# Tuning an antibody against a clam BTB and MATH protein

The target is BTB and MATH domain-containing protein 15-like from the clam Ruditapes philippinarum, possibly just one domain of it. The site is mostly helical, with hydrophobic side chains among charged and polar ones.

Target sequence: MEEDVTCFRTSLAEGFKICDGSITDEEKSSDIKTGNDKSTFDFSEKTWTNDFALIVEDEKLYVSKAVLALLSPVFNRMFQTDFREKDQTELNLPGKKVREMRDFLRSIYPGMSECISDENVYKLLPLAEEYQVTTLTAKCERFLISRLNKELPADDTKMMLQTAAIYNMEDLLVKLCKECPNSLPEMLFRQIFSYLRKSFQRSWIN

Starting antibody Fv: VH: QVQLQQSGTELKKPGASVKISCKATGYIFTRHIIEWIKQRPGHGLEWIGEIDPGDGETNYNENFKGKATFTANTSSNTVYMQLSSLTSEDSAVYYCARLVRLLGIDYWGQGTLVTVSA VL: DIVMTQSQKFMSTSVGDRVSVTCKASQNVYLSLAWYQEKPGQSPKTLIYSEDLRQSGVPDRFTGSASGTDFTLTITNVQSEDLAEYFCQQSFDDTSTFGGGTKLEIK

Modelled complex:
Amino acid sequence: MEEDVTCFRTSLAEGFKICDGSITDEEKSSDIKTGNDKSTFDFSEKTWTNDFALIVEDEKLYVSKAVLALLSPVFNRMFQTDFREKDQTELNLPGKKVREMRDFLRSIYPGMSECISDENVYKLLPLAEEYQVTTLTAKCERFLISRLNKELPADDTKMMLQTAAIYNMEDLLVKLCKECPNSLPEMLFRQIFSYLRKSFQRSWIN
Amino acid sequence: QVQLQQSGTELKKPGASVKISCKATGYIFTRHIIEWIKQRPGHGLEWIGEIDPGDGETNYNENFKGKATFTANTSSNTVYMQLSSLTSEDSAVYYCARLVRLLGIDYWGQGTLVTVSA
Amino acid sequence: DIVMTQSQKFMSTSVGDRVSVTCKASQNVYLSLAWYQEKPGQSPKTLIYSEDLRQSGVPDRFTGSASGTDFTLTITNVQSEDLAEYFCQQSFDDTSTFGGGTKLEIK
């Protein structure tokens, strides 16, 4: 019933995270003596290296253009197109939410290792797609694969399939077919295999 | 976000050809199929066909084979549809749309009006 | 060929009401079903794709659901700007086919 599914999702949301490609039930806190209070870096402070401002909802998020350009072809193009004159120090991102952008930046910025979890994976994926940060998409895919099991409820299996199709998560599609065969109708398997075959052919043609 | 920006209105004479563009932004261009759809008053929506920008593979509705030709330019993230040997029956609004495989159309272009008159 | 049928050509409702637009497929189309809205003088806009995925920017008063080959677009708390024609569409096999449309009038 719906109540059981809701309870199950709440329990899963608290139980699993993936950081740096590993799954942990709880953070290894042997480093409590040096401990950082929760995520302390919020991009609010201009520094020598983070000297460029992204303007989101009238707030400034200070970043390094070079870091974003290396991670994101979209930002790379935006910085080259918008900077014909070298005195530009800001870029307006209309329609973005500051909290979501901050979480996104923490997820991709070197040294910040924001964990992928049930709470953030579906919020990060649209931004990873928009800014074409494929390393983040791959990290999200690994997390979603780690959540697969043969007893996954049908609604969750459907959501995984939908997500894999939207973000071209080929490994997730393969794992869904292997780990959840009874949740997928035969005709849908044929469509998935056709999709995977075309993707494989594109990789060969290059 | 995802946008499909189509080229502007075309006025053509019978027998001419027209080429309509559809520029995709907000996603990795080669990840999803672009479909083309024809809309005329009283005829509903007609699927013309589709192109996979990743490999250029096309699939046409039988009724549009020889009429429509699709191409894609991955350097400009743009797909094109050329309509040949125009007649008054080709007067319509033409849409490009993004198809997510397995799931369906999720985004539409704004449409391109083609008018064919002597 | 997969035939998509919208048996209700016209529907009339009032602001604040709940209305359901229905669509039936001639065979199983699984997740490959979308709903779109065409307002007078505007291009189509996807409301729902993959049966129940709401497109970005679409109010949560629009929901999609499915039972076998029967598909439903539900609009709660209908607003005056919901005056439009609503179409379903399948893309499961090598072709796409569209329903004939349902025009929604707001009193």

All structures and binding effects here are model predictions, not experimental findings. Numbering runs sequentially along each chain. Antibody residues are marked heavy or light, and all others belong to the target. Each mutant is built on and compared with the working design, the best so far.

## 1. What happens when two loops gain aliphatic side chains?

Heavy T30Y + heavy R101L + light Y30V is predicted to impair binding. Heavy Leu101 still rests on Tyr195 and removes a positive charge near Lys198 and Arg202, while heavy Tyr30 reaches Arg202 and Asn206. However, light Val30 trades Pro185 for Leu188, and heavy Arg31 loses its salt bridge to Glu129.

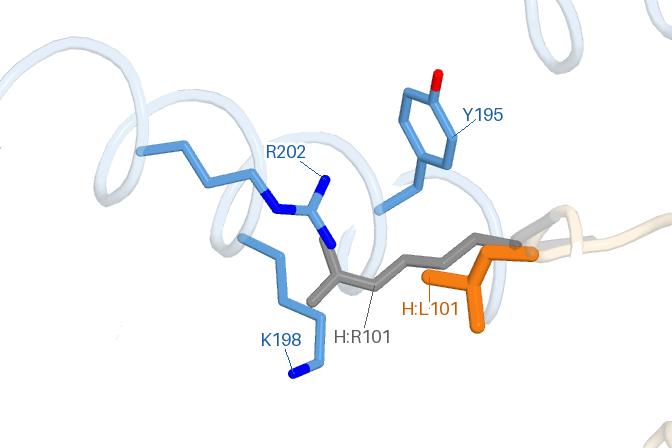
Heavy R101L near Tyr195, Lys198 and Arg202, with the old side chain gray, the new one orange and target residues blue. Only one of the repeated predictions is pictured each time, with dashes for its possible hydrogen bonds; the text goes by what most predictions agree on, which may be fewer bonds.

## 2. How do those heavy changes fare with another partner?

Heavy G26N + heavy T30Y + heavy R101L leaves predicted binding about level. Heavy Leu101 again meets Tyr195, heavy Asn26 only grazes the target, and heavy Tyr30 finds no stable contact. This hints that light Y30V hurt the previous mutant, though no comparison isolates it.

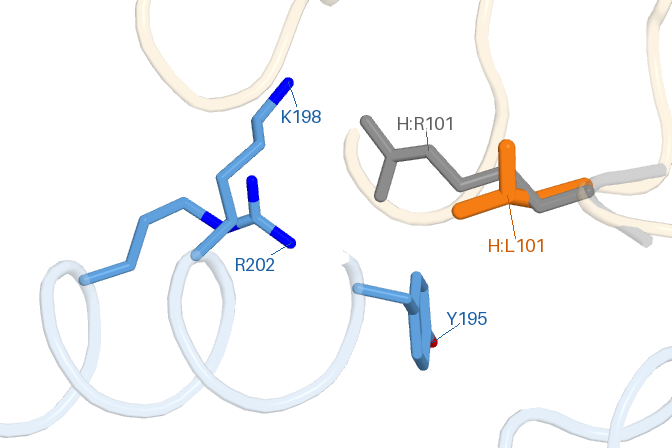
Heavy R101L beside Tyr195, Lys198 and Arg202.

## 3. What if the interface becomes more positive?

Heavy D52T + heavy L103R + light D52Q underperforms badly in silico, with no reliable pose. Heavy Asp52 had paired with Lys198 and Arg202, and light Asp52 with Lys158. Heavy Leu103 had covered Gln162, Ala165 and Ile166. Removing those acids or charging that largely nonpolar contact could each be costly.

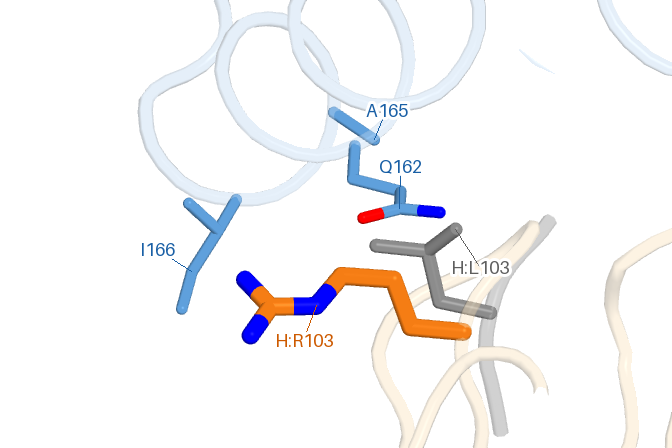
Heavy L103R with Gln162, Ala165 and Ile166.

## 4. Does the length of an acid matter?

Heavy E57D has little predicted effect. The shorter side chain in CDR-H2 still forms the salt bridge to Lys198, so either acid seems to have enough reach.

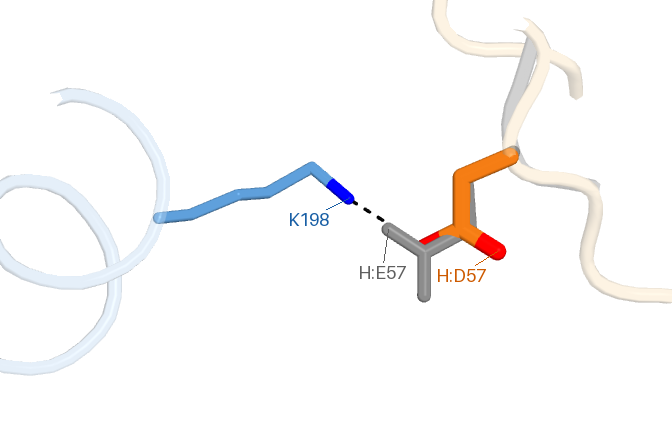
Heavy E57D next to Lys198.

## 5. Can the leucines be exchanged?

Heavy L102F + light L31I + light L53Q performs much like the working design in silico. Heavy Phe102 gives up Ala165 for Tyr195, light Ile31 moves from Lys158 and Leu161 to Leu188, and light Gln53 stays against Gln162. The gains and losses may cancel.

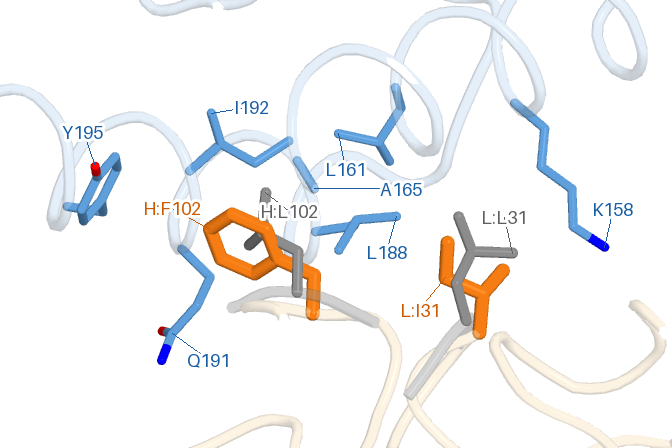
Heavy L102F and light L31I among Lys158, Leu161, Ala165, Leu188, Gln191, Ile192 and Tyr195.

## 6. What do the light chain's aromatics contribute?

With heavy T30S + light Y30I + light F92R, predicted binding hardly moves. Light Arg92 loses the phenylalanine's close fit against Met187 and Gln191, but light Ile30 covers both, plus Leu188, perhaps compensating. Heavy Ser30 merely brushes Arg202.

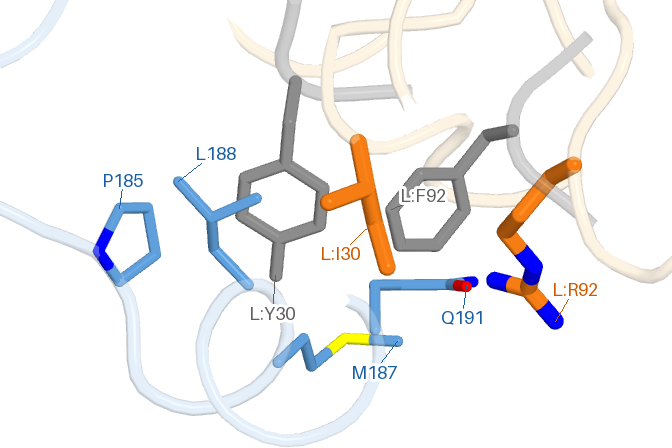
Light Y30I and light F92R near Pro185, Met187, Leu188 and Gln191.

## 7. How does tryptophan suit CDR-L3?

Heavy I28S + light Y30I + light F92W comes out roughly even in silico. Light Trp92 keeps the backbone hydrogen bond to Gln191 and extends to Leu188, while light Ile30 retains Pro185 and Met187. Heavy Ser28 exchanges Gln132 packing for a backbone hydrogen bond to Glu129, which loses its salt bridge with heavy Arg31.

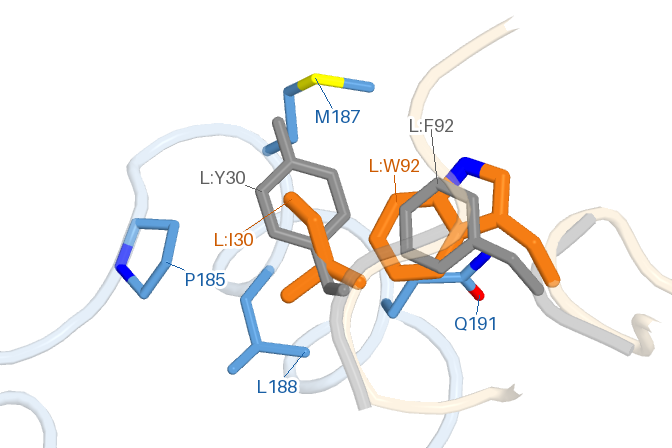
Light F92W and light Y30I against Pro185, Met187, Leu188 and Gln191.

## 8. What about lysine in CDR-H3 and a ring in CDR-L2?

Heavy Y27H + heavy L103K + light D52W is predicted to impair binding severely, and no dependable pose emerges. Heavy Tyr27 had lain against Glu129. As in mutant 3, heavy position 103 becomes charged and light position 52 loses the acid facing Lys158, so both are suspects that cannot be separated.

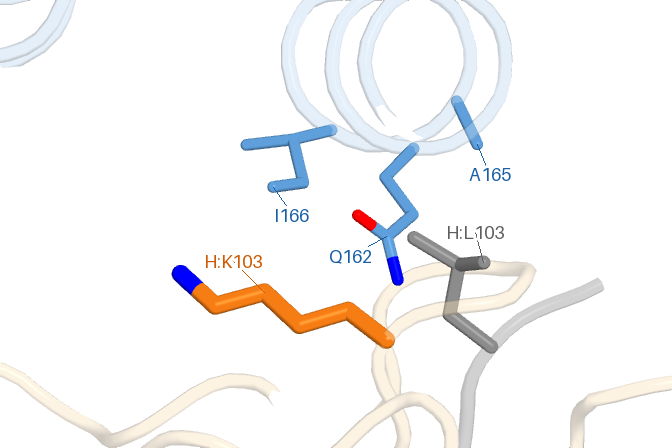
Heavy L103K, overlaid on the earlier design's pose, with Gln162, Ala165 and Ile166.

## 9. How much does one carbon count in CDR-H1?

Heavy I28V makes no real difference to predicted binding. The shorter valine loses isoleucine's contact with Gln132, suggesting that this contact contributes little.

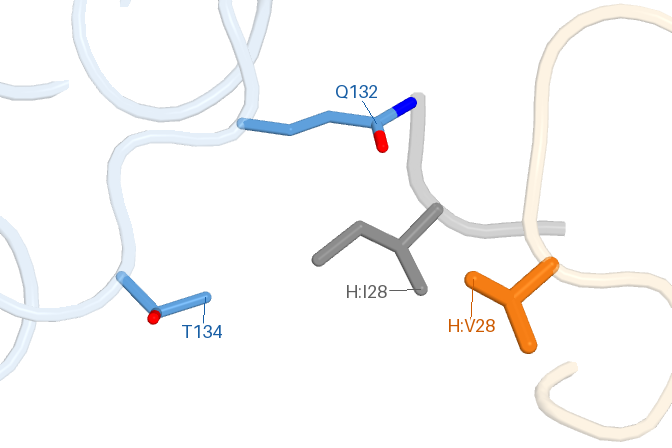
Heavy I28V near Gln132 and Thr134.

## 10. Can the contacts around Ile166 be reshaped?

In silico, heavy I28P + heavy V100Y + light Y49N underperforms by a wide margin and yields no trustworthy pose. Heavy Val100 had fitted against Ala165 and Ile166, with the framework's light Tyr49 also on Ile166. Tyrosine may crowd this patch, asparagine may uncover it, and proline may distort CDR-H1.

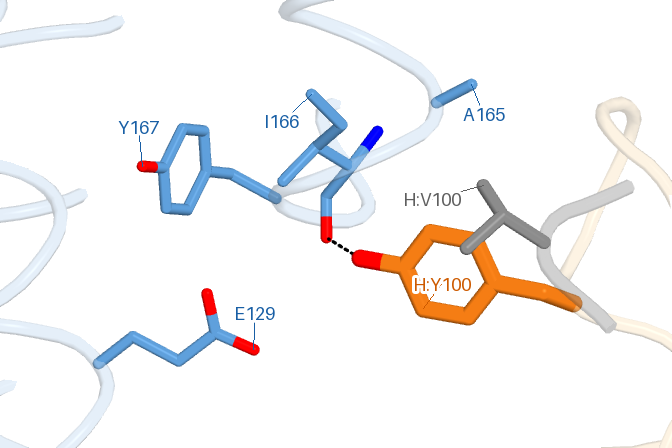
Heavy V100Y with Glu129, Ala165, Ile166 and Tyr167.

## 11. What does another acid do in CDR-H2?

Heavy G54D leaves predicted binding essentially unchanged. Where glycine scarcely reached Arg202, aspartate forms a salt bridge. Heavy Asp52 already pairs with that arginine, which may limit the value of another partner.

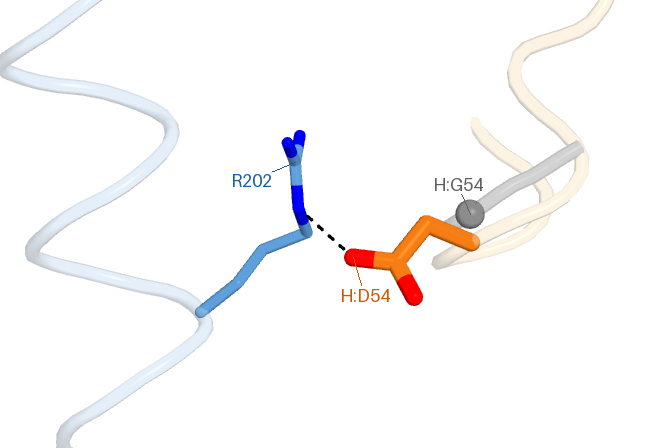
Heavy G54D beside Arg202.

## 12. Arginine or tyrosine in CDR-H1?

Heavy R31Y is predicted to improve binding and becomes the working design. Arginine had touched Tyr167 and Asn168 and paired with Glu129. Tyrosine keeps only Asn168, while heavy Arg98 takes over the salt bridge. A neutral ring may suit this spot better, though the contacts do not clearly explain the gain.

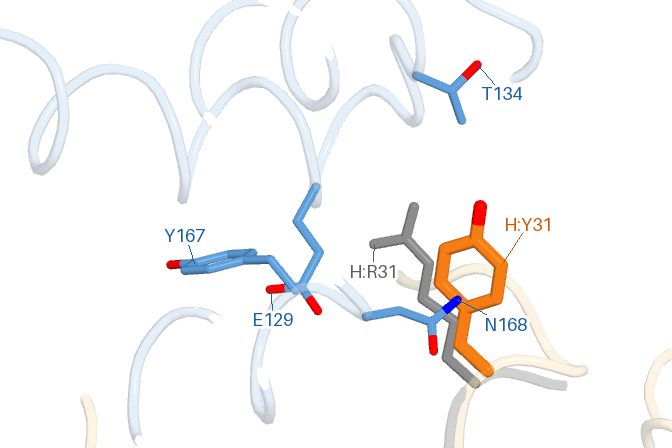
Heavy R31Y among Glu129, Thr134, Tyr167 and Asn168.

## 13. How does histidine sit in CDR-H2?

Heavy G54H roughly ties with the working design in silico. Histidine leans on Arg202, where glycine had no lasting contact, but heavy Asp55 loses its salt bridge there and heavy Val100 leaves Ile166, possibly offsetting the addition.

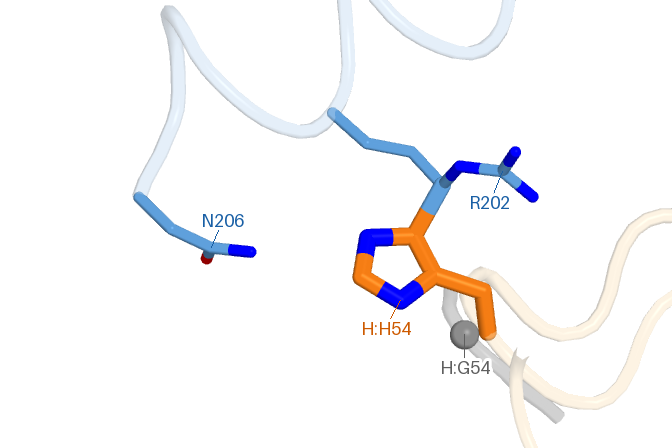
Heavy G54H near Arg202 and Asn206.

## 14. What if that histidine comes with light chain changes?

Heavy G54H + light L31F + light D94L outperforms the working design in silico, and all three changes carry forward. Heavy His54 now lies against Arg197. Light Phe31 covers Lys158, Leu161 and Leu188 as leucine did, but with a broader surface. Light position 94, formerly just skimming Gln191, gains a backbone hydrogen bond to Tyr195, as does light Phe92. Since histidine alone was neutral, the light changes probably matter, singly or in combination.

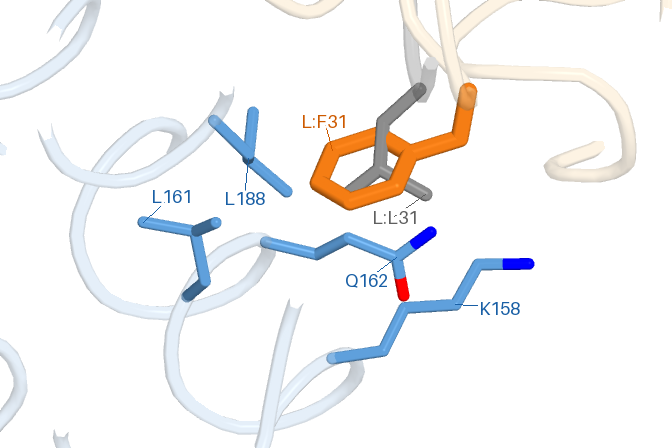
Light L31F with Lys158, Leu161, Gln162 and Leu188.

## 15. Can methionine stand in for leucine in CDR-L2?

Light L53M is predicted to impair binding. Both side chains pack against Gln162, so the contacts leave the decline unexplained. Methionine's greater flexibility is one possible cost.

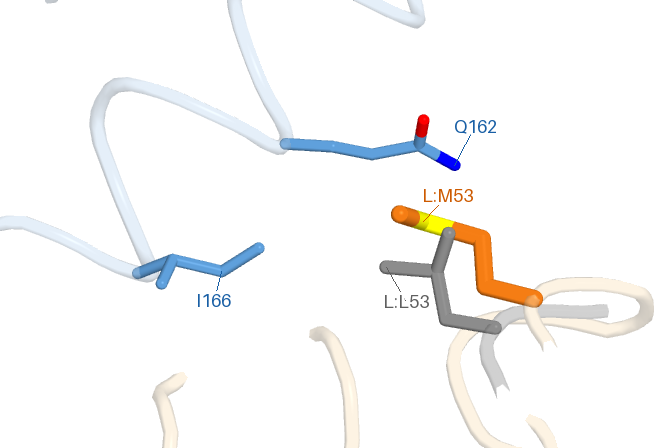
Light L53M beside Gln162 and Ile166.

## 16. What do lysine and tyrosine do side by side in CDR-H3?

Heavy R101K + heavy L102Y + light D52E is predicted to improve binding, and all three are kept. Heavy Arg101 had rested only on Tyr195. Lysine adds packing on Ala165 and Leu173, a hydrogen bond to Asn168 and a salt bridge to Glu170.

Heavy Tyr102 retains Ile192 and Tyr195, spreads onto Leu161, Ala165 and Leu173, and hydrogen-bonds to the Leu161 backbone. Light Glu52 preserves the Lys158 salt bridge. The CDR-H3 pair plausibly drives the gain by combining hydrophobic packing with polar anchors, but no change is tested alone.

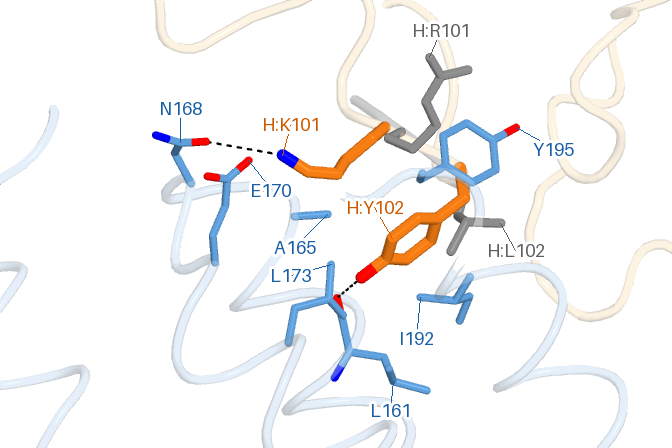
Heavy L102Y and heavy R101K among Leu161, Ala165, Asn168, Glu170, Leu173, Ile192 and Tyr195.

## What does this target want from a binder?

Mutant 16 is the best design, far outperforming the start in silico with a confidently modelled interface. It combines heavy R31Y + G54H + R101K + L102Y with light L31F + D52E + D94L.

Final sequence: VH: QVQLQQSGTELKKPGASVKISCKATGYIFTYHIIEWIKQRPGHGLEWIGEIDPHDGETNYNENFKGKATFTANTSSNTVYMQLSSLTSEDSAVYYCARLVKYLGIDYWGQGTLVTVSA VL: DIVMTQSQKFMSTSVGDRVSVTCKASQNVYFSLAWYQEKPGQSPKTLIYSEELRQSGVPDRFTGSASGTDFTLTITNVQSEDLAEYFCQQSFDLTSTFGGGTKLEIK

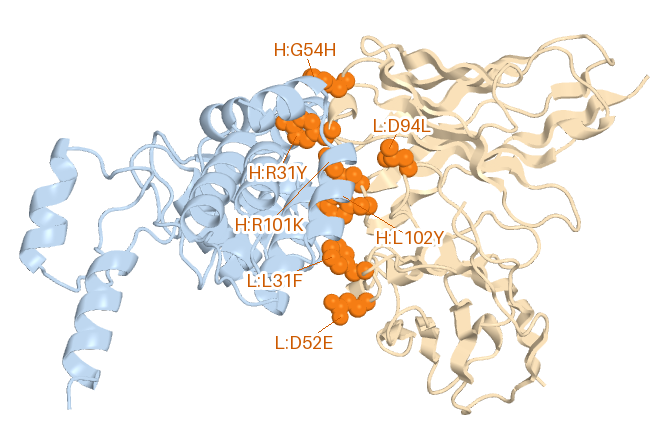
The final complex, with the target pale blue, the antibody pale orange and side chains that differ from the start as orange spheres.

At the center, the predictions favor compact hydrophobic residues at heavy 100 and 103 over Ala165 and Ile166, lysine at heavy 101 reaching Glu170, and tyrosine at heavy 102 between Leu161 and Tyr195. Around them, they favor tyrosine at heavy 31 on Asn168, phenylalanine at light 31 over Leu161 and Leu188, and leucine at light 53 on Gln162. Acids at light 51 and 52 face Lys158, while those at heavy 52 and 57 meet Arg197 and Lys198. Heavy 28 and light 92 appear more tolerant.

The predictions argue against methionine at light 53. With less certainty, because these changes came in groups, they also discourage charging heavy 103, enlarging heavy 100, removing light Tyr49, putting valine at light 30 or stripping the acid from position 52 of either chain.